Student: The target is a DUF2635 domain-containing protein from Pseudomonadota: MRVYPAPGLLCRDPVKKDLLPESGRDVSDNDLFWQRRLADGDVVTTPPKSTSAVTSATFRSNDE

The starting antibody Fv, numbered sequentially along each chain, is: VH: QVQLVQSGAEVKKPGASVKVSCKAFGYTFTSYRMHWVRQAPGQGLEWVGWILPGSGRTRYAQKFQGRVTMTRDTSISTAYMELSRLRSDDTAVYYCAREFNQEYEAFDSWGQGTMVTVSS VL: DIQMTQSPSSVSASVGDRVTIACQASQYIYYLLNWYQQRPGKAPQLLIYAAENLQSGVPSRFSGSGSGTDFTLTINSLQPEDFATYYCQQSYGSLWTFGGGTKLEIK

Predicted structure:
Amino acid sequence: MRVYPAPGLLCRDPVKKDLLPESGRDVSDNDLFWQRRLADGDVVTTPPKSTSAVTSATFRSNDE
Amino acid sequence: QVQLVQSGAEVKKPGASVKVSCKAFGYTFTSYRMHWVRQAPGQGLEWVGWILPGSGRTRYAQKFQGRVTMTRDTSISTAYMELSRLRSDDTAVYYCAREFNQEYEAFDSWGQGTMVTVSS
Amino acid sequence: DIQMTQSPSSVSASVGDRVTIACQASQYIYYLLNWYQQRPGKAPQLLIYAAENLQSGVPSRFSGSGSGTDFTLTINSLQPEDFATYYCQQSYGSLWTFGGGTKLEIK
């Protein structure tokens, strides 16, 4: 499956040790890490149509 | 300064329900997933589920699906866990815990625990 | 489900000793492993996150190591306050799974 960060969110890839690109990445359908982040809403399988041009993406548990 | 304060101990009969509260202090309540973890007497730790207070979204361990409901009241920074159709093996201390950082998903602050005793 | 196996289940040691606790995952979890200390009658407290990072306020005598499936918590120069139960926890899989715990007792 191809996964994309949910709008406004960052997601780190533990294998590549980088941020999941906005253009998405092909990952295994059987990978428990990506399956759970998909179920949790941290990533999506449909390309996001837009994000705010001034919106900075953050990790979900960011203390403001 | 992060602090989680839970409701007091409960004694219940089999078949009843219990609702445990967890009031949060010292951080933005809506921005962090709140987890619930239980510990039966003399046993290890078992994950029950989480709620994201900002959206109300939840995820439950399959073992508890259909019996647990997690809610919150953002106006008082309080999370709730309700467990129904109680049985004796639900006897445990129930903890709320704040998830630290999406990347690591560690629990960096814990409530003091709420003992729930289910006895016939 | 990812299962976490801790060893030993208990260990008896003296103040000043070096203690090593092991945690093994049933599949590859990379660095997504955390360690907790639980003193008797108290809630767990985070010691180490992401295999090797000390939580704020944790003494430097605690260290974590490992990746993949095999992880180690080491306590150098054991202190009286370190007598507790230690749990590992993974956050890679579909659940948050804890090890069975290692009880550290005074000799």

How does it sit?

Tutor: All structures and binding outcomes here are computed predictions, not measurements. Heavy-chain Glu99, Glu103 and Glu105 in CDR-H3 pair with target arginines, while heavy-chain Arg33, Trp50, Arg57 and Arg59 surround target Asp40. The light chain covers target Pro14 and Val15 in a loop, and the helical Phe33, Arg36 and Arg37.

Student: Is valine in place of heavy-chain Gln102 favourable, with phenylalanine in place of light-chain Leu32 and leucine in place of light-chain Trp96?

Tutor: No, the prediction is strongly unfavourable. Originally, Gln102 hydrogen-bonds to target Arg60's backbone, Leu32 touches target Phe33, and Trp96 lies against target Arg36. The mutant has no reliable pose, and no substitution can be singled out.

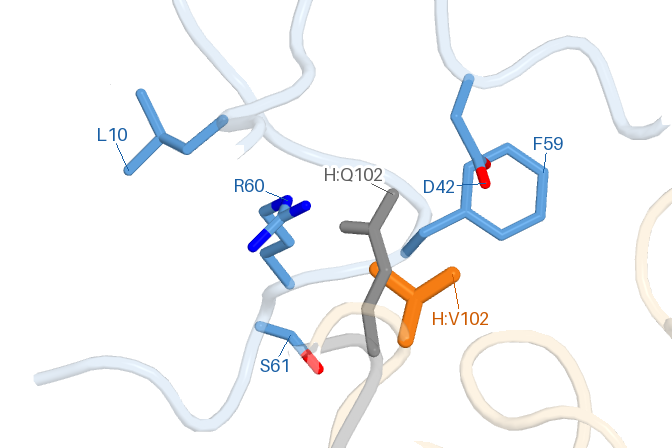
Valine (orange) in place of heavy-chain Gln102 (gray), near target Phe59 and Arg60 (blue). The close-ups each come from a single predicted structure, whose polar contacts are dashed; the text counts only contacts that most of the models share.

Student: What about binding with histidine, asparagine and methionine in place of heavy-chain Arg33, Trp50 and Arg59, respectively?

Tutor: They impair predicted binding. Both arginines form salt bridges with target Asp40, and the tryptophan rests against it. Removing positive charge there plausibly hurts, though the new arrangement is uncertain.

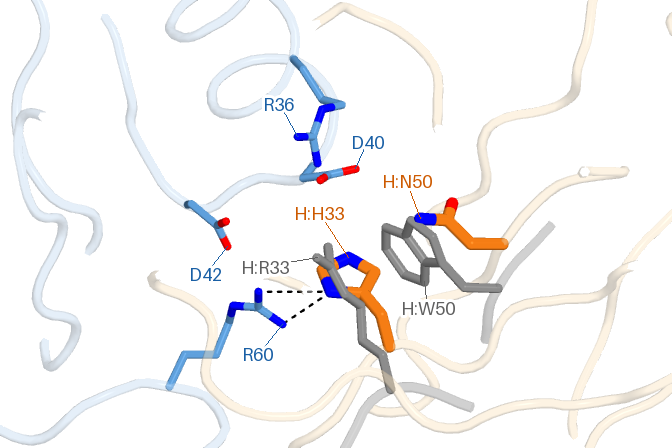
Histidine and asparagine in place of heavy-chain Arg33 and Trp50, near target Asp40.

Student: Would tyrosine in place of light-chain Trp96 loosen the grip?

Tutor: Yes, the modelled grip loosens. Tyrosine's smaller ring may cover target Arg36 less well than this CDR-L3 tryptophan, but there is no dependable pose to check.

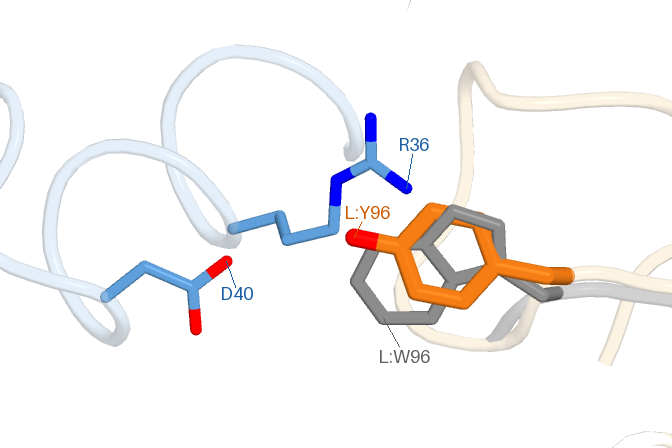
Tyrosine in place of light-chain Trp96, near target Arg36 and Asp40.

Student: How would serine in place of heavy-chain Gln102 change the interaction?

Tutor: It is predicted to strengthen it. Glutamine lies against target Phe59 and Arg60; serine instead hydrogen-bonds to target Asn62 and Leu10's backbone. Nearby, heavy-chain Tyr104 gains a hydrogen bond to target Arg12, so a short polar side chain may let CDR-H3 settle better. This becomes the working design.

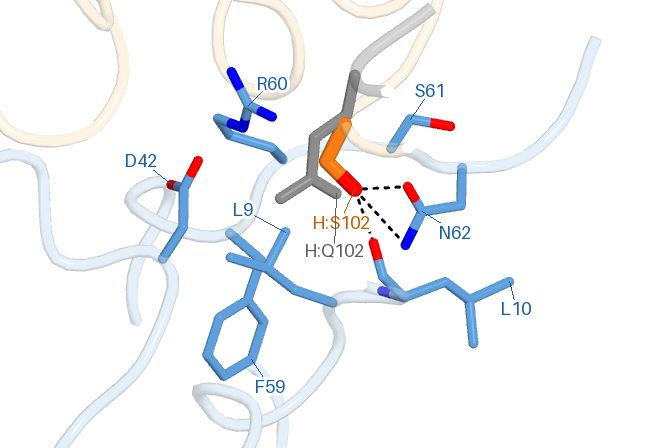
Serine in place of heavy-chain Gln102, near target Leu10, Arg60 and Asn62.

Student: How is binding affected by aspartate in place of light-chain Tyr31?

Tutor: Positively, in the model. This CDR-L1 position trades packing against target Pro14 and Lys17 for a salt bridge with target Arg12. That apparently outweighs Arg12 losing its salt bridge to heavy-chain Glu103 and hydrogen bond to heavy-chain Tyr104. The aspartate is kept.

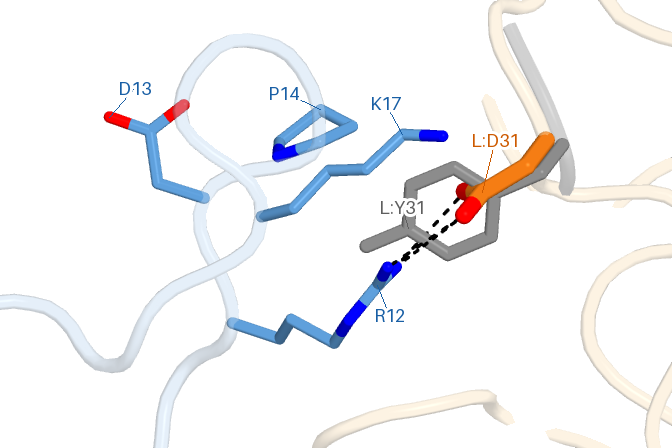
Aspartate in place of light-chain Tyr31, near target Arg12, Pro14 and Lys17.

Student: Is arginine in place of light-chain Tyr92 a favourable change?

Tutor: No, it is computed to be unfavourable. Arginine forms a salt bridge with target Asp31 and still touches target Phe33, but the backbone hydrogen bond to target Arg37 goes. The binder shifts, separating heavy-chain Arg33 from target Asp40, so the new charge pair seems to cost more than it brings.

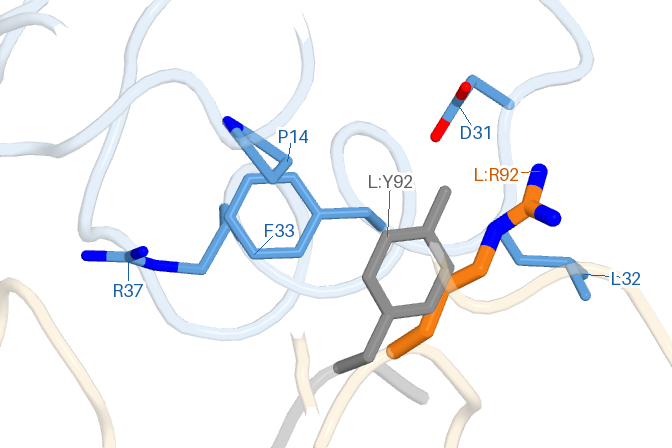
Arginine in place of light-chain Tyr92, near target Asp31, Phe33 and Arg37.

Student: And binding with asparagine in place of heavy-chain Ser102?

Tutor: Predicted binding is impaired. Asparagine leans on target Arg60 instead of bonding to target Leu10's backbone, and CDR-H1 loses contacts with target Phe59 and Arg60. Polarity alone seems insufficient here.

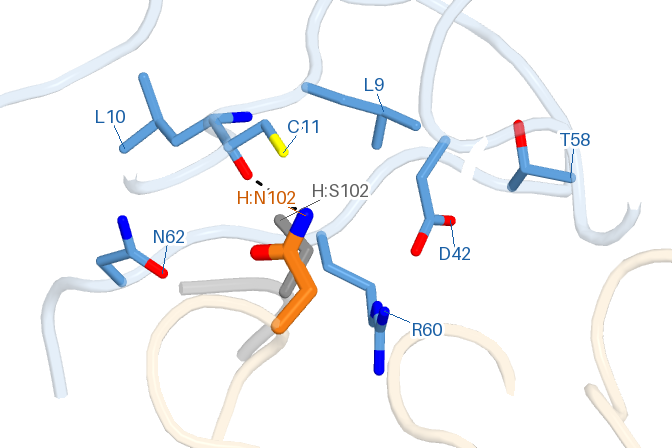
Asparagine in place of heavy-chain Ser102, near target Leu10 and Arg60.

Student: Would the grip loosen with asparagine in place of heavy-chain Ser31, plus lysine and isoleucine in place of light-chain Asp31 and Tyr92?

Tutor: Yes, the expected grip loosens greatly. Lysine puts positive charge where aspartate pairs with target Arg12, which could repel. But Ser31's contact with target Phe59 and Tyr92's with target Phe33 are also at stake, and no trustworthy pose emerges.

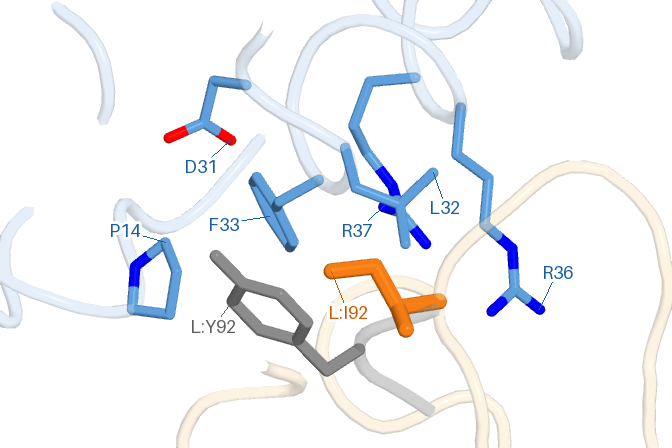
Isoleucine in place of light-chain Tyr92, near target Asp31 and Phe33.

Student: How would isoleucine, arginine and aspartate in place of heavy-chain Tyr32, Gly54 and Glu103 change the interaction?

Tutor: They are predicted to weaken it sharply. In the working design, Tyr32 meets target Phe59, Gly54 grazes target Asn62, and Glu103 lies along target Leu10, Arg12 and Leu19. Aspartate may be too short there, but the mutant cannot be placed reliably, so the cause stays open.

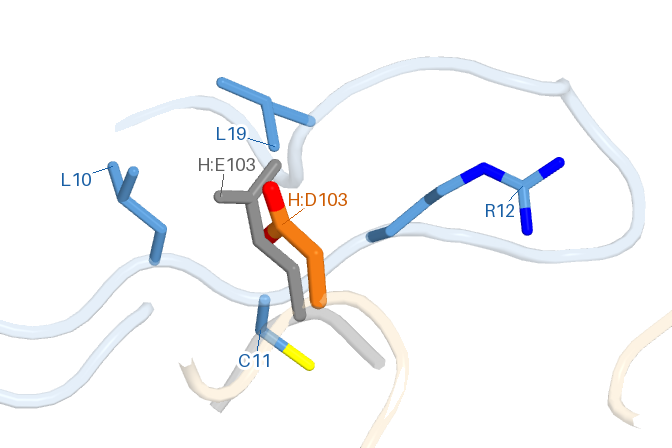
Aspartate in place of heavy-chain Glu103, near target Leu10, Arg12 and Leu19.

Student: How is binding affected by isoleucine in place of heavy-chain Ser102, with serine and leucine in place of light-chain Gly93 and Trp96?

Tutor: Very negatively, by prediction. In a shifted pose, isoleucine touches target Leu10 without serine's hydrogen bond, and leucine loses tryptophan's hold on target Arg36. The new Ser93 hydrogen-bonds to target Arg36 and Asp40, apparently without compensating.

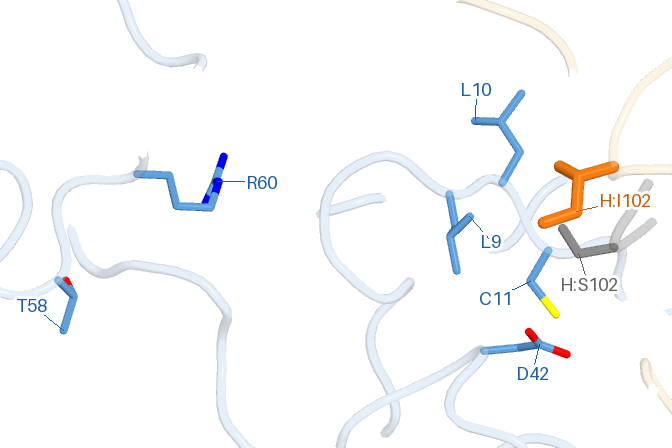
Isoleucine in place of heavy-chain Ser102, near target Leu9 and Leu10.

Student: Are asparagine and glutamine in place of heavy-chain Ser55 and Glu99 favourable, with phenylalanine in place of light-chain Leu32?

Tutor: Yes, they are modelled as favourable, and all join the working design. Phenylalanine keeps leucine's contacts with target Pro14 and Phe33 and also reaches Arg12 as the binder moves. Neither new heavy-chain residue makes a steady contact, and Glu99's salt bridge to target Arg60 disappears. The broader ring may explain the gain, though it is not tested alone.

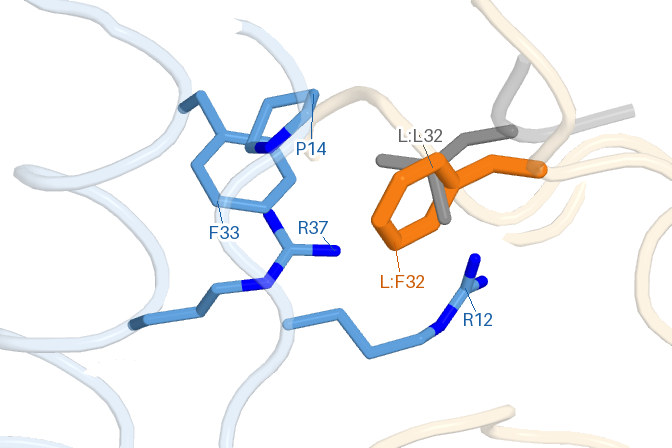
Phenylalanine in place of light-chain Leu32, near target Arg12, Pro14 and Phe33.

Student: What does tyrosine in place of light-chain Asp31 now do to binding?

Tutor: It greatly impairs predicted binding. Tyrosine regains target Pro14 and Lys17 and bonds to target Asp13's backbone, but gives up the salt bridge to target Arg12. The pose moves, and heavy-chain Glu103 pairs with Arg12 while losing its backbone bond to target Leu10. Again, Arg12 seems better served by a light-chain acid.

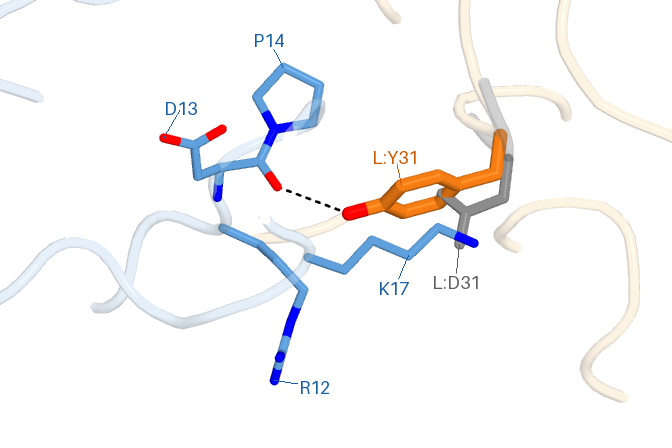
Tyrosine in place of light-chain Asp31, near target Arg12, Asp13 and Pro14.

Student: Would it lose grip with isoleucine and tyrosine in place of heavy-chain Ser31 and Glu103, and methionine in place of light-chain Tyr92?

Tutor: Yes, the computed grip is far looser. Isoleucine gains contact with target Arg60 in an altered pose, but position 103 loses target Leu10, and methionine keeps target Phe33 while dropping Pro14 and Arg37. Either loss could matter.

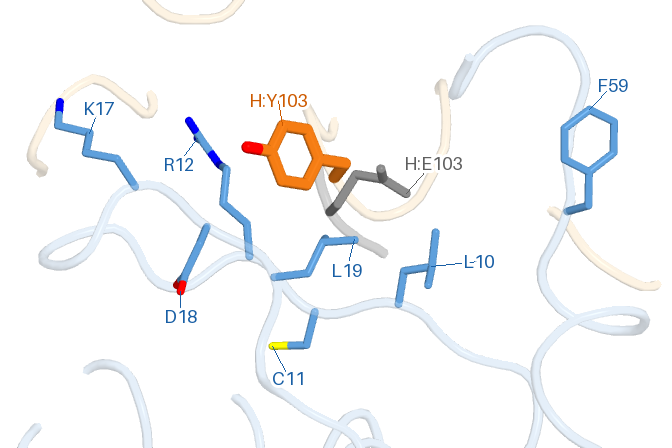
Tyrosine in place of heavy-chain Glu103, near target Leu10, Arg12 and Leu19.

Student: How would phenylalanine in place of heavy-chain Trp50 change the interaction?

Tutor: Hardly at all, the prediction suggests. Either ring rests against target Asp40, so a smaller aromatic seems adequate at this CDR-H2 position. The working design keeps tryptophan.

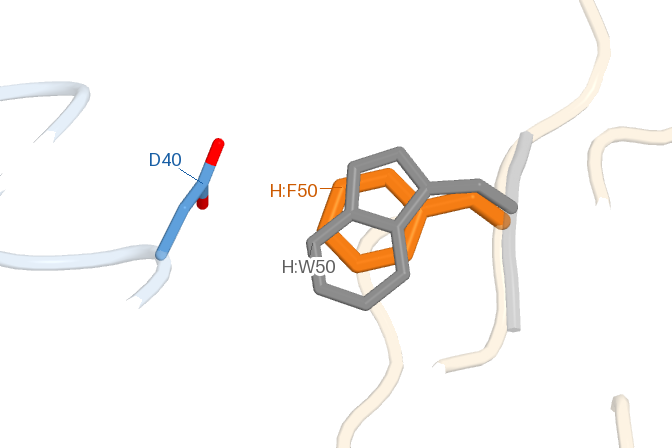
Phenylalanine in place of heavy-chain Trp50, near target Asp40.

Student: How is binding affected by aspartate and glutamate in place of heavy-chain Ser31 and Gln99, with arginine in place of light-chain Ser94?

Tutor: Positively, in the model, and all are carried forward. The pose adjusts, Glu99 restores the salt bridge to target Arg60 despite nearby target Asp42, and the new aspartate bonds backbone to backbone with Arg60. Arg94, like the serine, only brushes target Arg36. Better engagement of Arg60 is a plausible explanation, though no substitution is isolated.

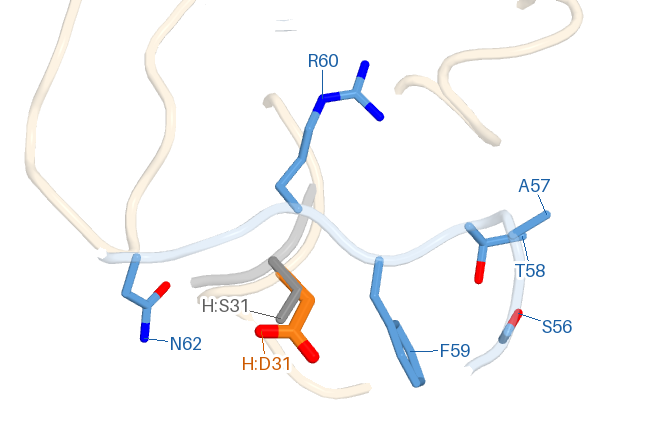
Aspartate in place of heavy-chain Ser31, near target Phe59 and Arg60.

Student: And binding with tryptophan in place of heavy-chain Glu105?

Tutor: Predicted binding is severely impaired. Glutamate bridges target Arg36 and Arg37, and a bulky neutral ring cannot supply that charge. Crowding may contribute too, but the mutant has no convincing pose.

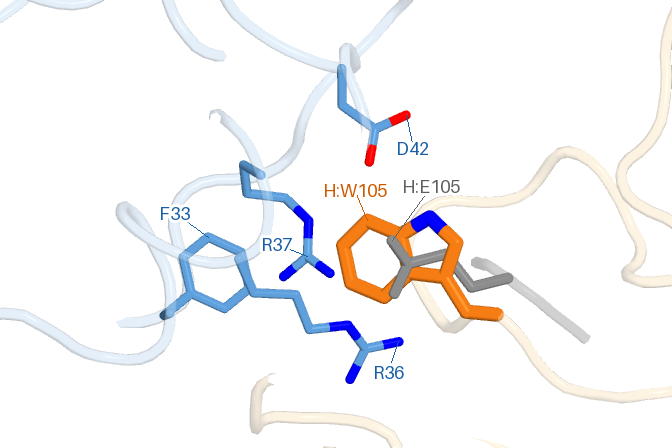
Tryptophan in place of heavy-chain Glu105, near target Arg36 and Arg37.

Student: Which design comes out best overall?

Tutor: The working design, predicted to bind far better than the start. It carries heavy-chain Asp31, Asn55 and Ser102, and light-chain Asp31, Phe32 and Arg94: VH: QVQLVQSGAEVKKPGASVKVSCKAFGYTFTDYRMHWVRQAPGQGLEWVGWILPGNGRTRYAQKFQGRVTMTRDTSISTAYMELSRLRSDDTAVYYCAREFNSEYEAFDSWGQGTMVTVSS VL: DIQMTQSPSSVSASVGDRVTIACQASQYIYDFLNWYQQRPGKAPQLLIYAAENLQSGVPSRFSGSGSGTDFTLTINSLQPEDFATYYCQQSYGRLWTFGGGTKLEIK

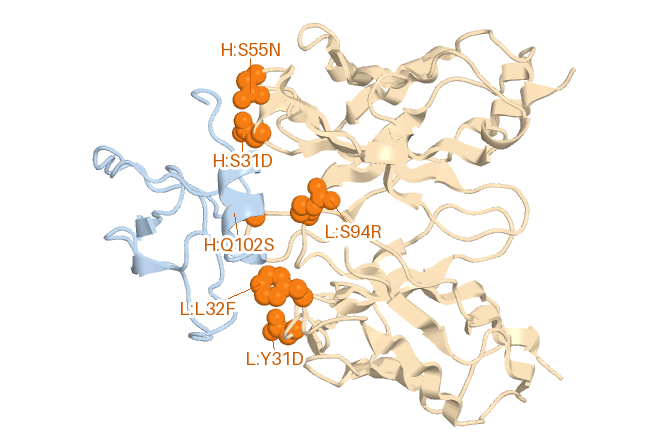
The final complex, with the target pale blue, the binder pale orange and side chains differing from the start as orange spheres.

Student: So what does this target want from a binder?

Tutor: The predictions favour acids facing its arginines: heavy-chain Glu105 for target Arg36 and Arg37, light-chain Asp31 for target Arg12 and, less certainly, heavy-chain Glu99 for target Arg60. Around target Asp40, they favour heavy-chain Arg33 and Arg59, with tryptophan or phenylalanine at heavy-chain position 50.

Beside target Leu10, they favour small, hydrogen-bonding heavy-chain Ser102, with Glu103 alongside. Aromatic light-chain Phe32 and Tyr92 cover target Pro14 and Phe33, while light-chain Trp96 covers target Arg36.

They argue against larger residues at heavy-chain 102, neutral bulk at heavy-chain 105, tyrosine at light-chain 31 or 96, and arginine at light-chain 92, where gaining a salt bridge comes with disturbing the rest of the interface.